Engineer: The surface this minibinder covers is mostly one alanine-rich helical face of a bacterial DUF1330 domain-containing protein, plus the neighboring strands.

Target: MSCYAIGHITVTNPDGYKEYAAQVPALIAAHGGKYLVRGGECTDVEGTMPHQRHVVLEFPTRQSLEGWYHSAEYQQILKIRLANSEGVMTIVDGFDGFDG

Starting binder: GRIRVFFVLRFDEEEGIYRFVVSIDDEDDDEDDVDYAVLEFDLAEGEMRVSFSSEEREDFFERILRRFIRLFKNVGEENFFELFEEFAEEEEER

The predicted pose of the binder on its target:
């Protein structure tokens, strides 16, 4: 059953953040993941989101998503994101209407 | 702009396949404008699949993938990650 990482991010230092953004797509893809949303234009329709850069990643299983997030390779570059941005990220199981 | 290339090789134990990923970042482009190619292959079944994030730089990716495939065919699985590290260092120095 697919699993999703959903992030809401404010980039505080764009040059620093780009060092993270340049590297992470390859690592996501290597774990079987893909971007569904990567910083696309957004419009607040009810209320105001506290962060304006939105990321949605899809992985084939929760195990593959957690394997990516907790990998030594990702944890190293994650420090770059945390130093150059603010925000939140959550992991959410997908919905397919049936047991996956 | 300045071009940076990244390589990842990983074995997926659940699916029993390797994923070789090459990505390119142009420092002048938007931070979300990273192109990449994925080569998935299953040694036991002899199956291979390539995908691209876009058609951009397809010739560059195909050249890299072709070199990687030649390396893979010439060595045993037990030496594969060691040779991958040498391959990645050479390509990053380009």
């Amino acid at each position: 059953m697919s699993c999703y990482a959903i992030g809401h991010i404010t980039v505080t230092n764009p040059d620093g953040y780009k060092e993270y953004a340049a590297q992470v797509p390859a690592l996501i893809a290597a774990h079987g993941g893909k971007y569904l949303v990567r910083g696309g234009e957004c419009t607040d329709v009810e209320g105001t989101m506290p962060h304006q850069r939105h990321v949605v990643l899809e992985f084939p299983t929760r195990q593959s998503l957690e394997g990516w997030y907790h990998s030594a390779e990702y944890q190293q570059i994650l420090k770059i994101r945390l130093a150059n941005s603010e925000g939140v990220m959550t992991i959410v199981d997908g919905f397919d209407g049936f047991d996956g | 702009g300045r071009i940076r290339v990244f390589f990842v090789l990983r074995f997926d134990e659940e699916e029993g396949i390797y994923r070789f990923v090459v990505s390119i970042d142009d420092e002048d482009d938007d931070e979300d404008d990273v192109d990449y190619a994925v080569l998935e292959f299953d040694l036991a079944e002899g199956e291979m699949r390539v995908s691209f994030s876009s058609e951009e730089r397809e010739d560059f990716f195909e050249r890299i993938l072709r070199r990687f495939i030649r390396l893979f065919k010439n060595v045993g699985e037990e030496n594969f990650f060691e040779l991958f590290e040498e391959f990645a260092e050479e390509e990053e120095e380009r």

Analyst: The binder lays its sheet across target A22, P25, A26, A29 and A30, while an acidic loop meets target K18, R38 and R53. Every structure and binding outcome here is a computed prediction, not a measurement.

Engineer: The first step is V22P+L65I, at binder strand and helix positions with no steady target contact. Is the prediction gain, loss or neutral?

Analyst: A large loss, with no reliable placement on the target. Proline may disrupt the strand's backbone hydrogen bonding, though L65I could contribute.

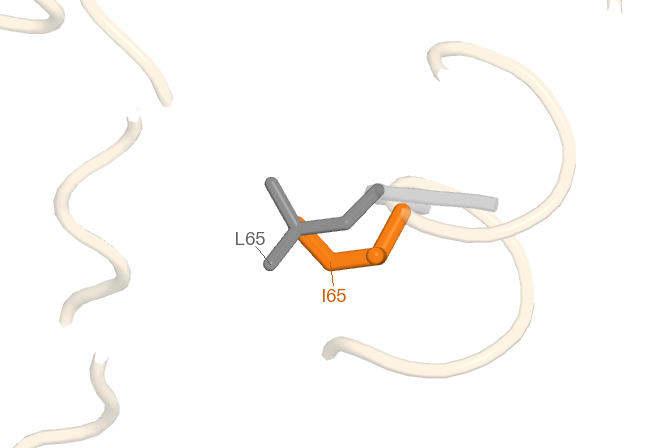
Binder L65I is overlaid on the earlier pose, with old side chains gray, new ones orange and target residues, when drawn, blue. Each close-up shows one of several predicted models, with close polar atoms joined by dashes; the description keeps to bonds found in a majority of the models.

Engineer: Binder V8 rests on target A26, L27 and A30, and binder E27 grazes target K18. True or false: V8I+E27Q strengthens binding.

Analyst: False; predicted binding weakens. Isoleucine keeps the same partners and glutamine adds a backbone hydrogen bond with target K18, but binder E14 loses its bond to target Q63. Extra bulk may shift the sheet.

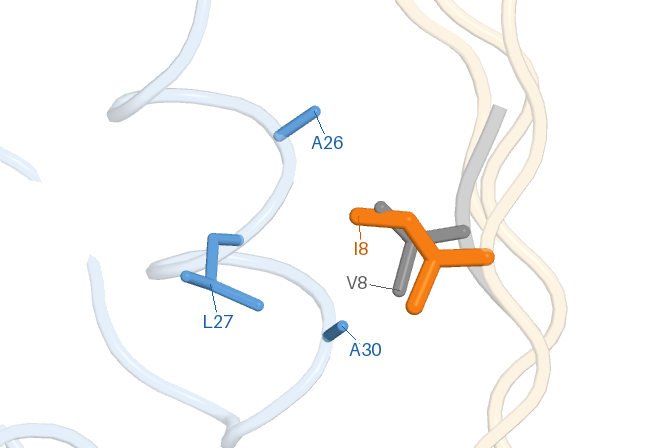
Binder V8I appears with target A26, L27 and A30.

Engineer: Binder R10 and E14 hydrogen-bond to target H31 and Q63 respectively, and binder V21 covers target A26, A29 and A30. Is it correct that R10M+E14P+V21I outperforms the working design?

Analyst: Incorrect; it is predicted to underperform badly. No dependable pose emerges, so contacts cannot identify the cause.

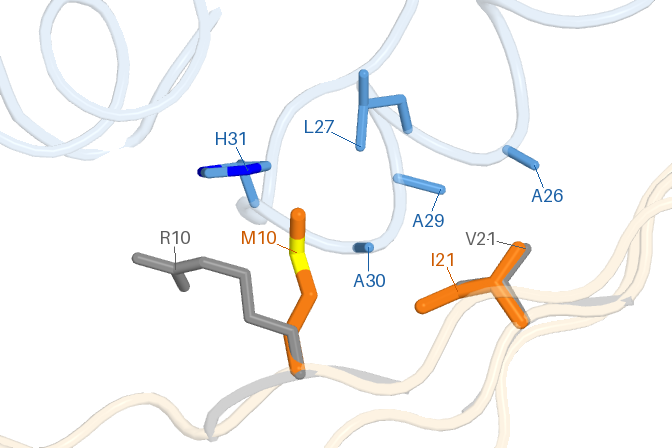
Binder R10M+V21I is overlaid on the earlier pose beside target A26, L27, A29, A30 and H31.

Engineer: V8L+E31S changes the valine over target A26, L27 and A30, and a glutamate salt-bridged to target R53. Is binding worse or better?

Analyst: Far worse, as modelled. Leucine keeps valine's partners, but the bridge disappears and binder F6 leaves target A22. Both crowding and lost charge pairing are plausible.

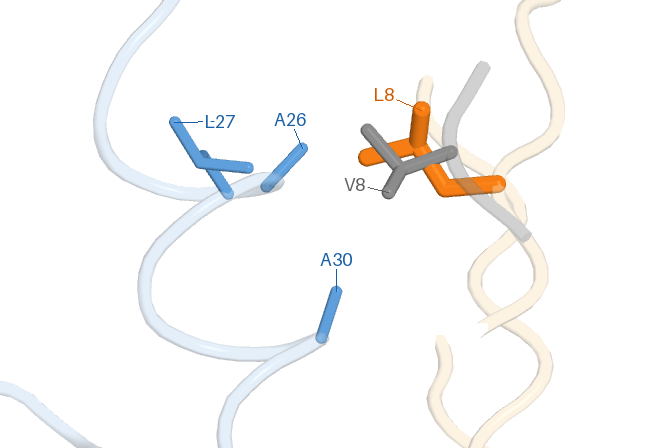
Binder V8L appears with target A26, L27 and A30.

Engineer: R10N+E14R+N74R replaces the partners of target H31 and Q63, plus a helix residue off the interface. What is the expected outcome?

Analyst: Probably unchanged binding, so the starting design stays. Binder N10 hydrogen-bonds to the backbone of target A30, and binder R14 keeps the bond to target Q63. Both positions seem to accept other polar residues.

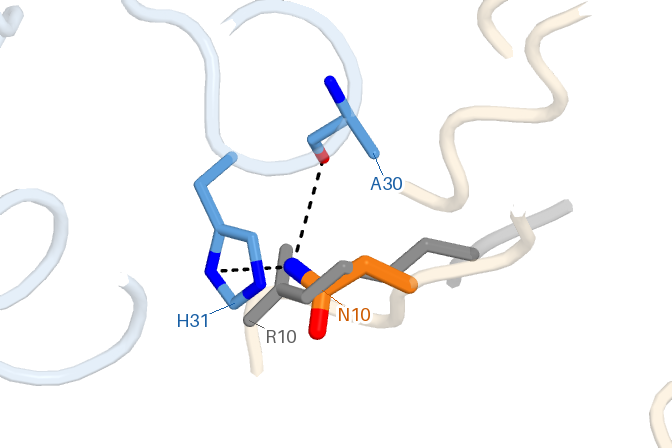
Binder R10N appears with target A30 and H31.

Engineer: Binder F6 lies against target A22 and Q23, while binder A88 has no steady partner. Label F6N+A88V as gain, loss or neutral.

Analyst: A predicted loss. Asparagine only brushes target A22, and binder R4 loses its salt bridge to target E19. The ring probably supplies coverage that a small amide cannot.

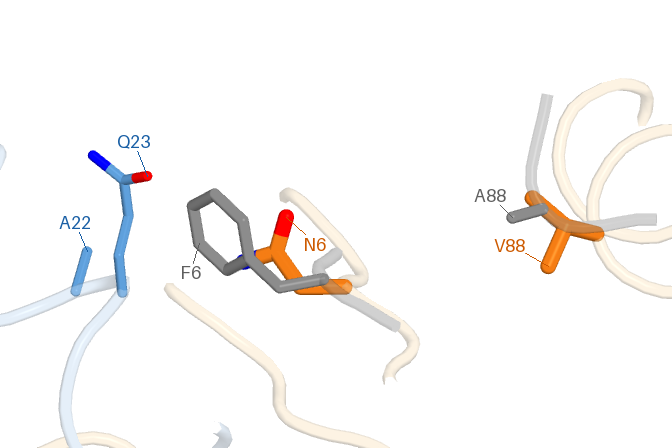
Binder F6N+A88V appears with target A22 and Q23.

Engineer: R10G+E31R replaces the arginine on target A30 and H31 and the glutamate paired with target R53. True or false: binding strengthens.

Analyst: False; computed binding is much weaker. Glycine hardly reaches target A30, the new arginine finds no lasting partner, and binder F6 leaves target A22. Lost packing and repulsion from target R53 may both matter.

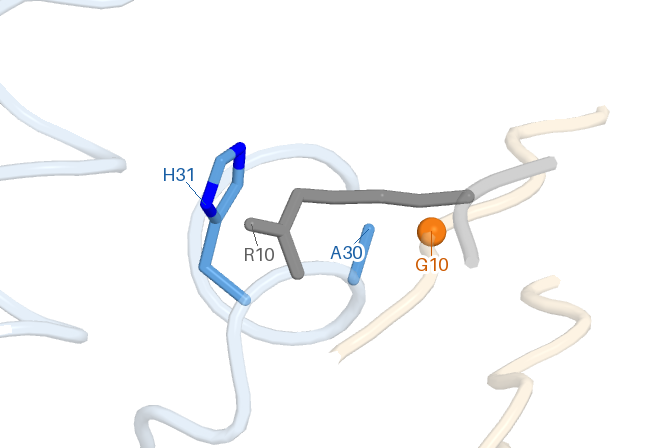
Binder R10G appears with target A30 and H31.

Engineer: Binder R4 pairs with target E19, and binder D32 meets target R38 and R53. Does R4S+D32E outperform the working design?

Analyst: No, it is predicted to underperform. Serine loses the bridge. Glutamate keeps target R53 but trades R38 for Y17, while binder D33 engages both arginines and binder V8 leaves target L27. The rearranged loop apparently fails to compensate.

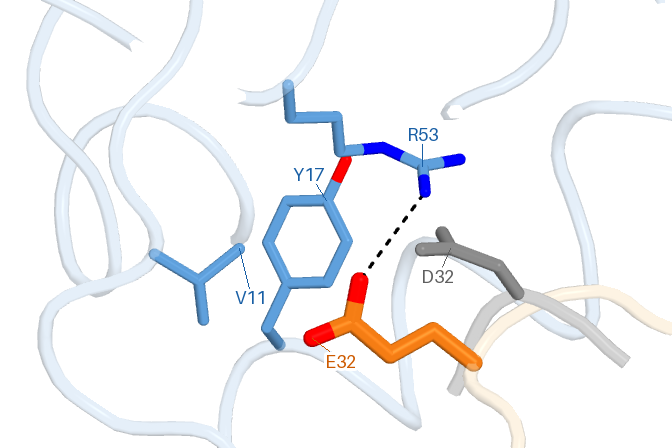
Binder D32E appears with target V11, Y17 and R53, the old binder overlaid on the new pose.

Engineer: R10L+S23V changes the arginine on target A30 and H31 and a serine skimming target A22 and A26. Worse or better?

Analyst: Far worse in the prediction, with no trustworthy pose. Branched valine might crowd the target helix, but this step cannot separate the replacements.

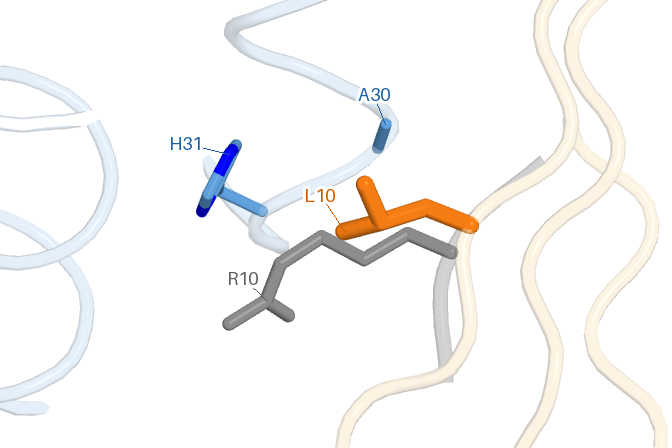
Binder R10L appears with target A30 and H31.

Engineer: R4Q+F6Y+E31S alters the partners of target E19 and R53, and the ring on target A22 and Q23. What is expected?

Analyst: Probably diminished binding. Tyrosine preserves the ring's contacts, while glutamine and serine lose their positions' salt bridges, the likelier cause.

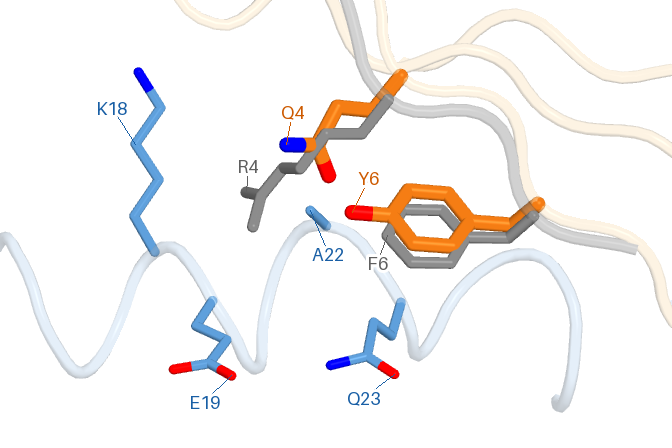
Binder R4Q+F6Y appears with target K18, E19, A22 and Q23.

Engineer: Binder D25 salt-bridges target K18 and touches target A22; binder E27 grazes that lysine. Is D25F+E27W a gain, loss or neutral?

Analyst: A large predicted loss, without a credible pose. Exchanging acids for bulky rings probably suits this positively charged spot poorly.

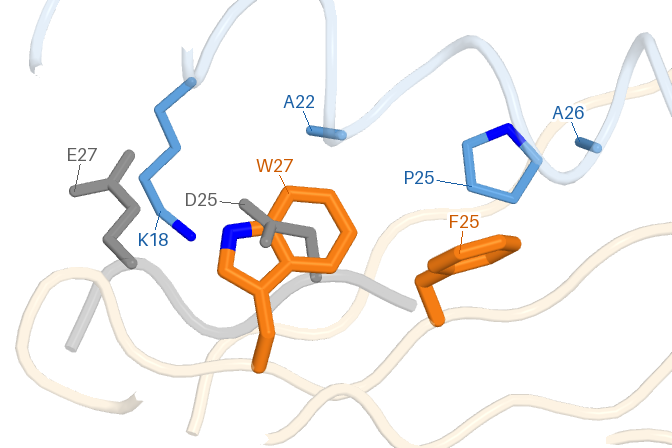
Binder D25F+E27W is overlaid on the earlier pose beside target K18, A22, P25 and A26.

Engineer: Binder V8 and S23 face the helix around target A26, and binder D32 meets target R38 and R53. True or false: V8F+S23F+D32E strengthens binding.

Analyst: False; modelled binding falls sharply and the placement is uncertain. The flat alanine face may offer no room for these rings.

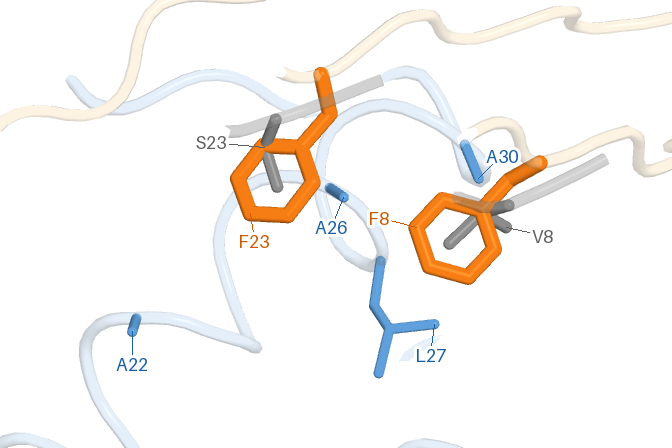
Binder V8F+S23F appears with target A22, A26, L27 and A30.

Engineer: Binder D29 has a backbone hydrogen bond with target K18, and binder E31 pairs with target R53. Is it correct that D29E+E31F outperforms the working design?

Analyst: Correct, by prediction, and it becomes the working design. Binder E29 keeps the bond, while F31 nestles against target V11, Y17, K18, A21 and R53. Binder D26 and V34 add backbone hydrogen bonds with target K18 and R38 respectively. Burying the ring probably outweighs the lost salt bridge, although neither replacement is tried alone.

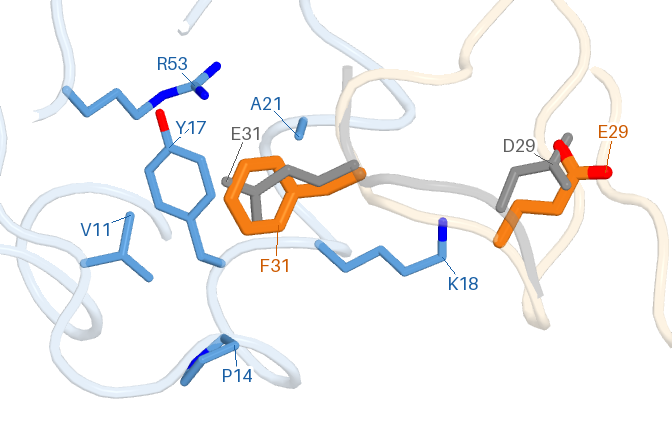
Binder D29E+E31F appears with target V11, P14, Y17, K18, A21 and R53.

Engineer: On that design, E14T+D25S+V34Q changes the partner of target Q63, the bridge to target K18, and the valine at target P25 and R38. Worse or better?

Analyst: Worse, as computed. Glutamine trades target P25 for A21 and A22, threonine scarcely reaches target Q63, and the bridge disappears. Binder F31 also loses target V11. The new contacts seem insufficient to repay those losses.

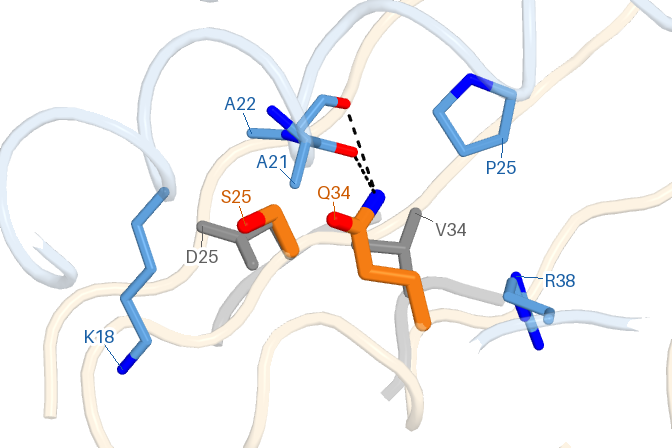
Binder D25S+V34Q appears with target K18, A21, A22, P25 and R38.

Engineer: Binder G1 has no steady partner, R10 meets target A30 and H31, and binder E27 grazes target K18. What is expected of G1S+R10L+E27V?

Analyst: Probably improved binding, and all three are carried forward. Leucine keeps both partners without the hydrogen bond, and binder R19 gains one to the backbone of target A30. Serine and valine add no contacts, so leucine's nonpolar packing is the likeliest contributor. That casts suspicion on S23V in the earlier pairing, though the background differs.

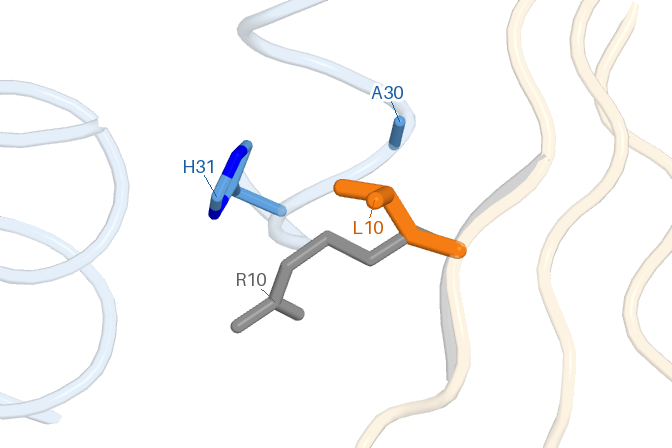
Binder R10L appears with target A30 and H31.

Engineer: Binder S23 skims target A22 and A26, binder D25 pairs with target K18, and binder E45 lies off the interface. Label S23L+D25H+E45K as gain, loss or neutral.

Analyst: A predicted loss. Leucine reaches target P25 and A26, and binder D32 gains a bridge to target R38. However, histidine touches target K18 without a salt bridge, and binder F31 loses target V11. Lost charge pairing or added bulk could be responsible.

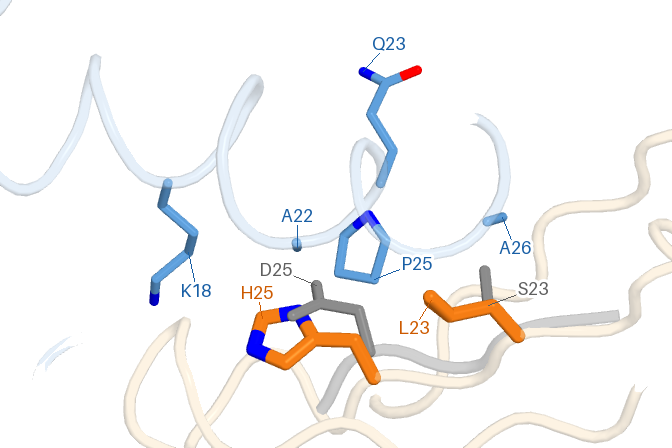
Binder S23L+D25H appears with target K18, A22, Q23, P25 and A26.

Engineer: Which design is best overall?

Analyst: G1S+R10L+E27V+D29E+E31F, predicted to bind far better than the start, with a confidently modelled interface: SRIRVFFVLLFDEEEGIYRFVVSIDDVDEDFDDVDYAVLEFDLAEGEMRVSFSSEEREDFFERILRRFIRLFKNVGEENFFELFEEFAEEEEER

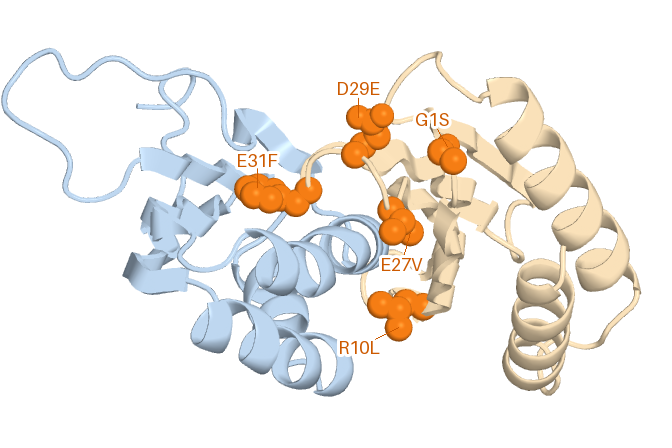
The final complex shows the target in pale blue, the binder in pale orange and replaced side chains as orange spheres.

Engineer: What does this target want from a binder?

Analyst: The predictions favor a close-fitting sheet over the target helix: compact binder V8 and V21 and small S23, flanked by aromatic F6 and Y36 and nonpolar L10 and V34. In the binder loop, they favor phenylalanine at 31, against the patch around target Y17. They also favor keeping charge pairs: binder R4 with target E19, binder D25 with target K18, and binder D32 with target R53. Since replacements come in groups, the cautions are inferences: avoid extra bulk at binder 8 and 23, removing the acid at 25, and proline or glycine in the contacting strands.